User: The target is a VapC family toxin from an Acidicapsa type II toxin-antitoxin system.

Target: MKLLLDTNALLWMMNGSPQLSQRANAAIRSLSNEGFVSIGSIWEAAIKHRSGNLPQAATLLSDPRAVLANLNLTPLPLHLEHAKLAGLMTNSHKDPLNRMIAAQAILEGLTLVSADAIFDSMLVTRLW

Starting nanobody: EVQLVESGGGLVQAGGSLGLSCSASGLVDSILITGWYRQAPGKQREFVARIAIGGTTNYADTVKGRFTISRDNAKNTVYLQMNSLKPEDTAVYYCSSFASDDNTYWGQGTLVTVSS

In silico complex, binder last:
């Protein structure tokens, strides 16, 4: 499988948090799967860290490339078509990054690793 | 609002082919993603294929190389061409669309039976 982690799944994996489900943890660590992280998740983590709401992101933000490589995760860039599809979605998904991550999962054929069931209504394939 | 109607289901022998259609009506310009899902008796509904507004397609691994999703915008219709059918492809096939109003719409389903 090709996996896309949302921001929370990434941070829970990094910190060994029990909030990462056993199914998600097993899928991310499987050698038969490829894991991706949107570069938009770095932006989200930086915003929340600066505001004091995500102190555990300090390690990720110190060297995001090295942290992702050590976890065998590939950064996924944002492209024009990702932005276009995400922008056409409406207010029930108030967080613009969640819309962007959903659009990337759809357009790149990725399975989204997320605890948030809102993605199920967007025809995204979700694993948790 | 969008309404979806599937057609083309039926009985086919293993190794055969079948084409499904999903006709959309209503606010069809609001459709962002259309997909095909299937549900065999006693099983959960599973993803088969989808097509996004820009034409990008994705397939479940179990159907790659055998099934093709396509869209005719003039007819507001999405197609699923199913080739090299197997008994395990037997299911009710559902068309679903996600639209810019953040609603998901479902058709009533069409039965595909693949006999050996």

Advisor: All structures and outcomes here are computed predictions, unchecked by experiment.

User: Numbering each chain sequentially, binder CDR3 residue Phe98 rests against target Met89, Ser121, Met122 and Leu123, while binder Thr104 touches Leu123 and hydrogen-bonds to Ser121's backbone. Do Phe98→Tyr and Thr104→Tyr make a better or worse binder?

Advisor: A far worse predicted binder. It has no reliable pose, so contacts cannot show which change is responsible.

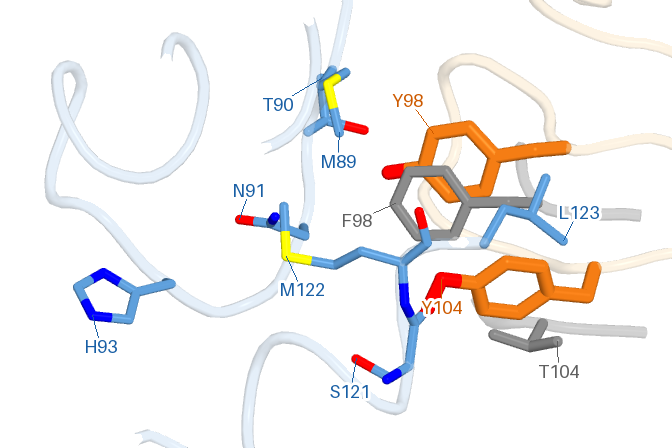
Phe98→Tyr and Thr104→Tyr near target Met89, Ser121 and Leu123, with old side chains gray, new ones orange and target residues blue. In every panel, a dashed line is a polar contact in that particular model; the discussion ignores those that don't recur across predictions.

User: Is binding enhanced by Phe98→Tyr alone, at that same target patch?

Advisor: Yes, predicted binding is enhanced, and this becomes the template. Tyr98 still meets target Ser121, Met122 and Leu123, though no new contact explains the gain. This implicates Thr104→Tyr in the previous loss, perhaps through crowding.

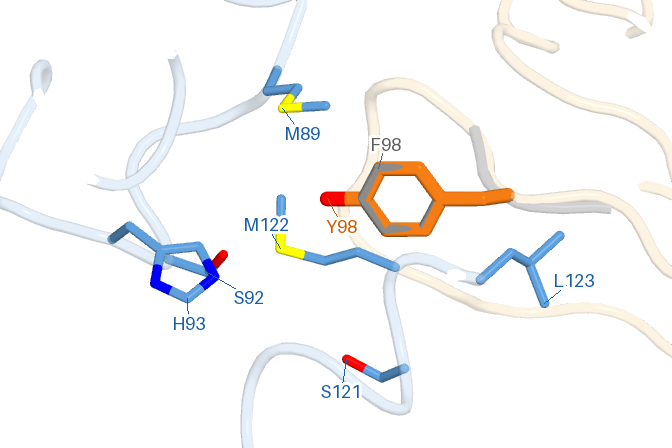
Phe98→Tyr near target Ser121, Met122 and Leu123.

User: Binder Ala52 in CDR2 grazes target Leu107, and Ser100 in CDR3 grazes target Leu88 and Thr90. How does Ala52→Val with Ser100→Gln stack up against the template?

Advisor: Ahead in the predictions, so both carry forward. Val52 nestles against target Leu85 and Leu107, while Gln100 only brushes target Leu88. Fuller hydrophobic packing on these helical leucines may explain it, but neither change is isolated.

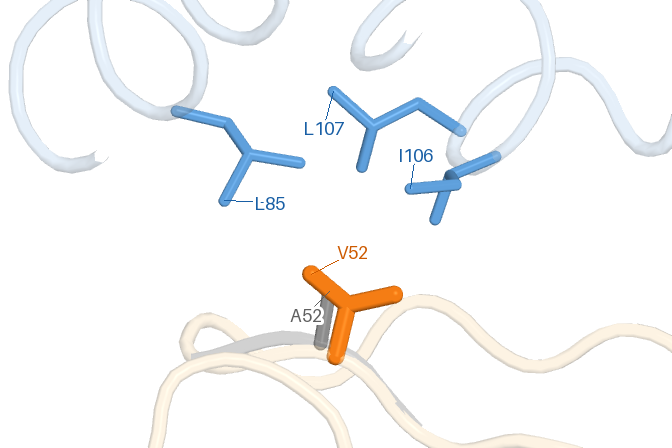
Ala52→Val near target Leu85, Ile106 and Leu107.

User: In CDR3, Ser97 skims target Leu123, Tyr98 now covers target Met89 and Ser121 through Leu123, and Asp102 touches target Ser92 and hydrogen-bonds to His93. Assess whether Ser97→Arg, Tyr98→Thr and Asp102→Gly damage binding.

Advisor: They do; predicted binding suffers greatly, leaving no dependable pose. Losing the ring, losing the hydrogen bond or adding a bulky charge could each contribute.

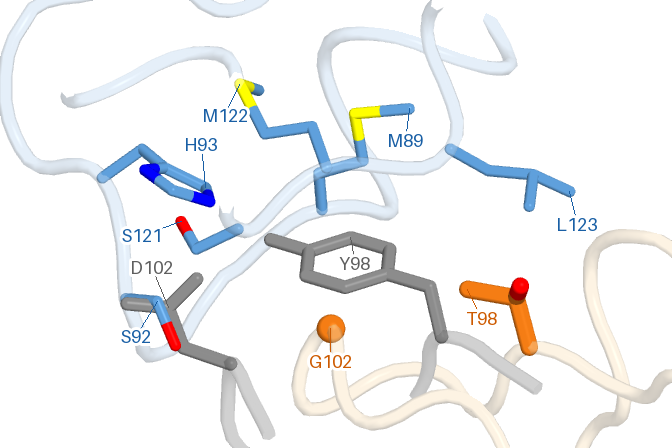
Tyr98→Thr and Asp102→Gly near target Met89, His93 and Leu123.

User: Binder Val52 sits against target Leu85 and Leu107. Does Val52→Phe make a better or worse binder?

Advisor: A much worse one, as modelled, with its placement uncertain. The space beside those leucines probably fits valine but not a large, rigid ring.

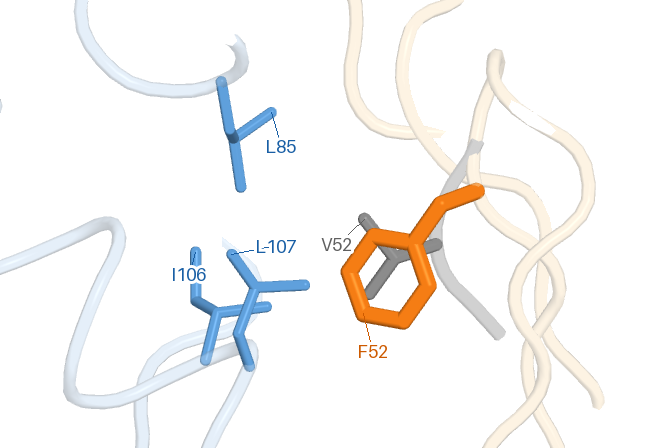
Val52→Phe near target Leu85 and Leu107.

User: Binder Tyr98 spans target Met89, Ser121, Met122 and Leu123. Is binding enhanced by Tyr98→Ile?

Advisor: No, predicted binding is sharply diminished, and no convincing complex emerges. Hydrophobicity alone seems insufficient: branched isoleucine cannot supply a ring's broad, flat face.

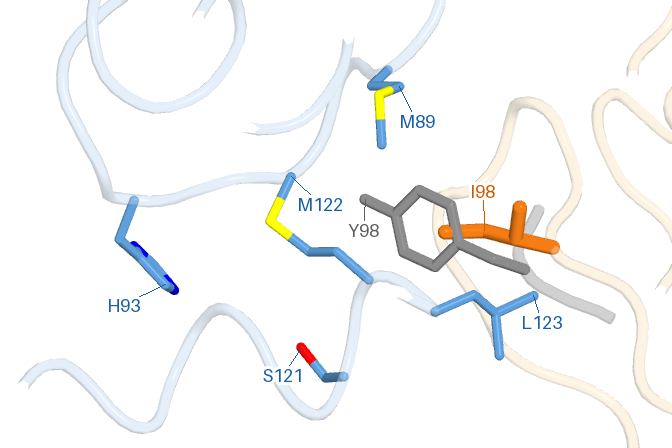
Tyr98→Ile near target Met89, Met122 and Leu123.

User: Ala99 in CDR3 makes no consistent target contact. How does Ala99→Leu compare with the template?

Advisor: Roughly level in predicted binding, so alanine stays. Leucine finds no lasting contact either, which probably explains why its extra bulk matters little.

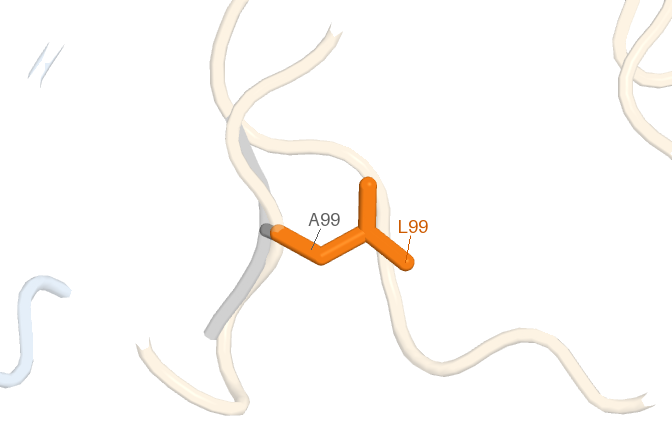
Ala99→Leu, with no target residue close enough to draw.

User: Thr56 in CDR2 touches target Leu107, while binder Asp102 contacts target Ser92 and hydrogen-bonds to His93. Assess whether Thr56→Ile with Asp102→Ser damages binding.

Advisor: It does; computed binding suffers, and the template stands. Ile56 touches target Glu81 as well as Leu107, and Ser102 hydrogen-bonds to target Thr90 instead, including its backbone. Placing a hydrophobic group beside charged glutamate may be costly, as may giving up aspartate's loop contacts.

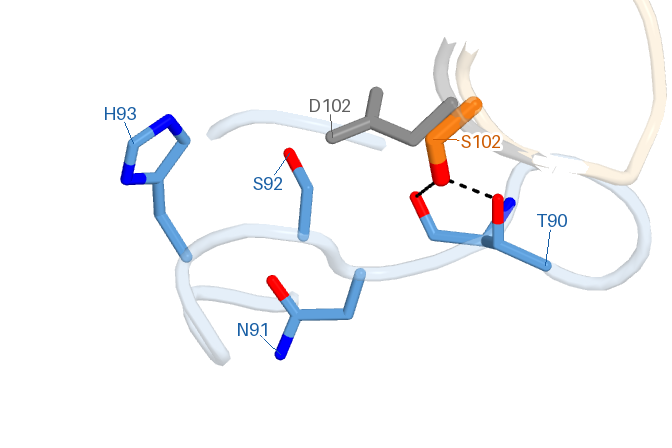
Asp102→Ser near target Thr90, Ser92 and His93.

User: In CDR1, Val28 and Asp29 lack steady contacts, while Ile33 lies against target Ile106 and Leu123. Do Val28→Thr, Asp29→Ser and Ile33→Leu make a better or worse binder?

Advisor: A better predicted binder, and the new template. Thr28 and Ser29 remain unengaged, and Leu33 keeps the same partners. Binder Gln100 gains a hydrogen bond to target Leu88's backbone, while binder Arg50 loses one to target Leu123's backbone and Tyr98 leaves target Ser121. Leucine's different branching may reseat the binder, but no single change can be credited.

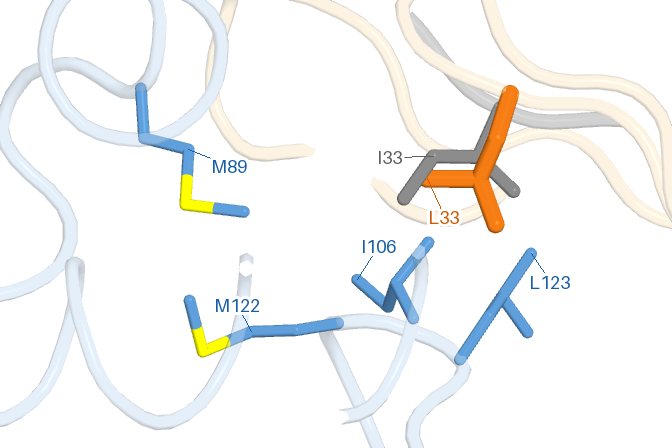
Ile33→Leu near target Ile106 and Leu123.

User: Leu32 in CDR1 meets target Leu88 and Met89. Binder Tyr98 covers target Met89, Met122 and Leu123, and binder Asp102 now hydrogen-bonds to target Ser92. Is binding enhanced by Leu32→Met, Tyr98→Trp and Asp102→Met?

Advisor: No, expected binding is greatly diminished, with no trustworthy pose. Tryptophan may be oversized, and the methionines may sacrifice leucine's fit and aspartate's hydrogen bond; these effects cannot be separated.

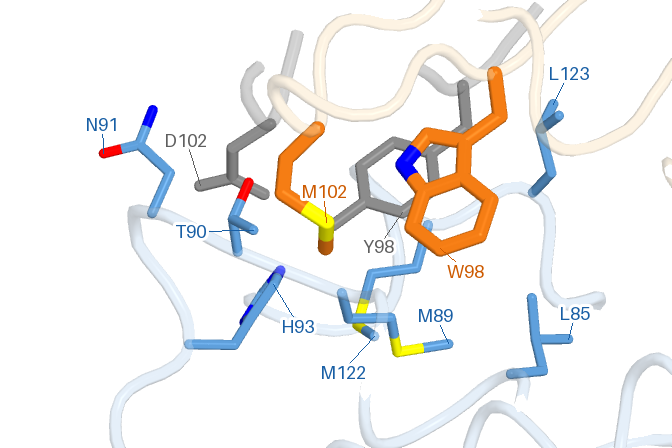
Tyr98→Trp and Asp102→Met near target Met89, His93 and Leu123.

User: Arg50 in CDR2 touches target Ile106 and hydrogen-bonds to target Thr125. In CDR3, Ser96 touches target Leu123 and Asp102 bonds to target Ser92. How does the Arg50→Ile, Ser96→Gly and Asp102→Asn variant stack up?

Advisor: Far behind the template in the predictions. Ile50 and Gly96 only graze target Leu123, and Asn102 scarcely reaches target Thr90. Tyr98 trades target Met89 for Ser121, binder Asn58 hydrogen-bonds to target Leu107's backbone, and binder Trp106 meets Leu123. These additions apparently cannot replace the lost packing and hydrogen bonds.

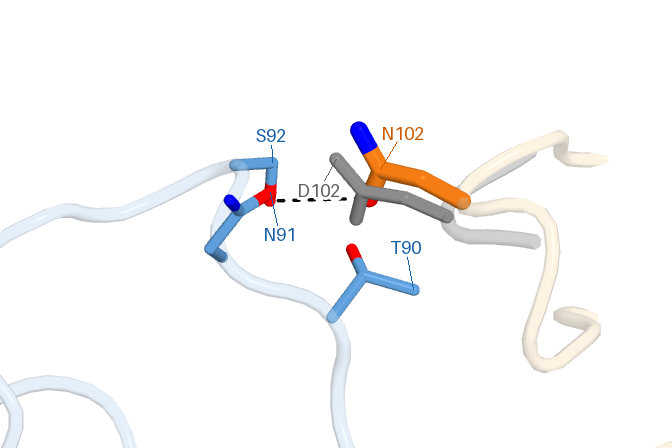
Asp102→Asn near target Thr90, Asn91 and Ser92.

User: Binder Leu33 rests on target Ile106 and Leu123. Assess whether Leu33→Lys damages binding.

Advisor: It does; modelled binding suffers severely, and the pose is unresolved. Lysine's charge would probably have to shed water between two hydrophobic residues that offer no compensation.

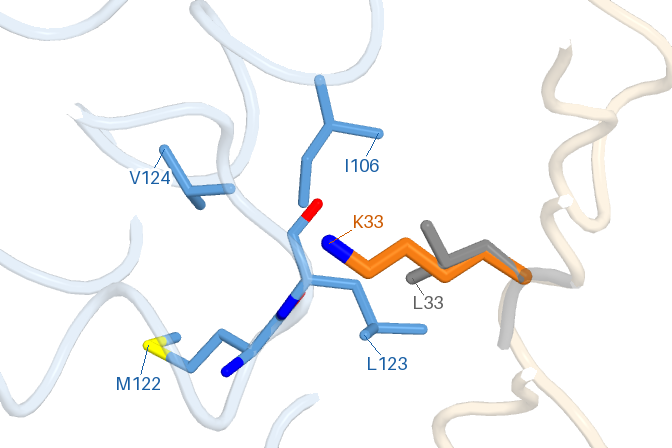
Leu33→Lys, laid onto the template's pose, near target Ile106 and Leu123.

User: Binder Tyr98 lies across target Met89, Met122 and Leu123. Does Tyr98→Asp make a better or worse binder?

Advisor: A far worse one, by prediction, without a credible pose. A short, charged side chain probably leaves this hydrophobic patch uncovered and is costly to bury.

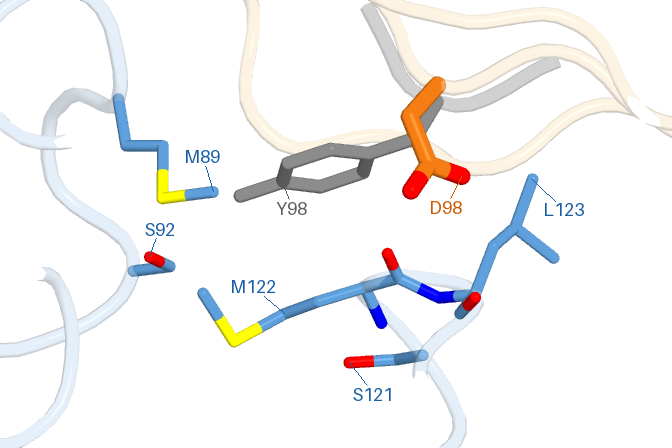
Tyr98→Asp, laid onto the template's pose, near target Met89, Met122 and Leu123.

User: In the binder, Leu33 meets target Ile106 and Leu123, Tyr98 meets target Met89, Met122 and Leu123, and Gln100 hydrogen-bonds with target Leu88 and Thr90. Is binding enhanced by Leu33→Ile, Tyr98→Phe and Gln100→Ser?

Advisor: No, predicted binding falls steeply, so the template stands. Ile33 keeps both partners, Phe98 exchanges target Met89 for Ser121, and Ser100 keeps its backbone bond to target Thr90 but loses the Leu88 bond. Binder Arg50 regains its hydrogen bond to target Leu123's backbone, while binder Asn58 leaves target Gly109. Serine's shorter reach may matter, though all three reversions come together.

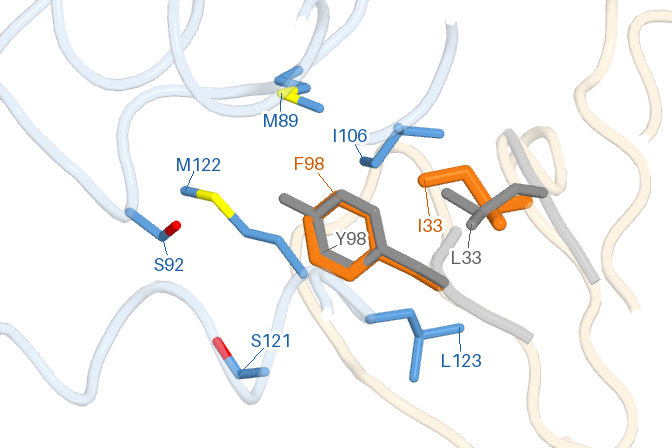
Tyr98→Phe and Leu33→Ile near target Met89, Ile106 and Leu123.

User: With binder Leu33 against target Ile106 and Leu123, how does Leu33→Met compare with the template?

Advisor: Far behind in predicted binding. Met33 keeps both partners, binder Arg50 gains a hydrogen bond to target Leu123's backbone, and binder Asp102 touches target Thr90. These contacts do not explain the loss.

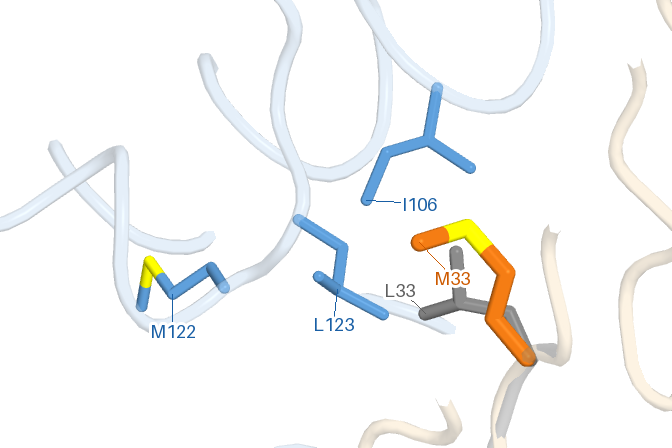
Leu33→Met near target Ile106, Met122 and Leu123.

User: Which design is best overall, and what does this target want?

Advisor: The best, predicted to bind far better than the start, carries Val28→Thr, Asp29→Ser, Ile33→Leu, Ala52→Val, Phe98→Tyr and Ser100→Gln: EVQLVESGGGLVQAGGSLGLSCSASGLTSSILLTGWYRQAPGKQREFVARIVIGGTTNYADTVKGRFTISRDNAKNTVYLQMNSLKPEDTAVYYCSSYAQDDNTYWGQGTLVTVSS

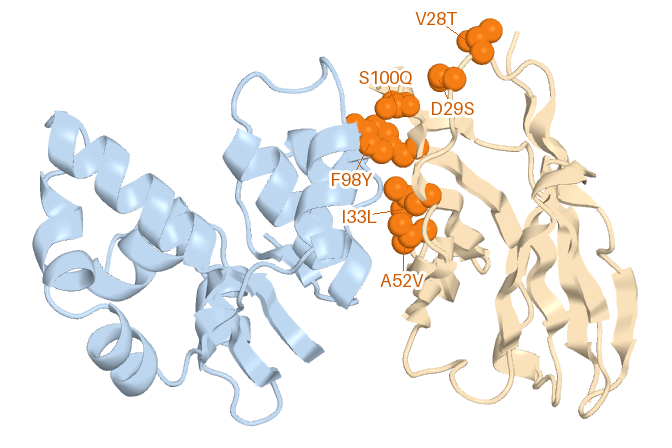
The final complex, target pale blue and binder pale orange, with changed side chains as orange spheres.

The predictions favor closely fitted cover for the target's hydrophobic surface: binder Tyr98 on target Met89, Met122 and Leu123, Leu33 on target Ile106 and Leu123, compact Val52 on target Leu85 and Leu107, and Leu32 on target Leu88 and Met89. Around these, they favor keeping the binder's hydrogen-bonding Arg50, Gln100, Asp102 and Thr104, though none is changed alone. They disfavor lysine or methionine at binder position 33, isoleucine or aspartate at 98, and large rings at 52 and probably 104.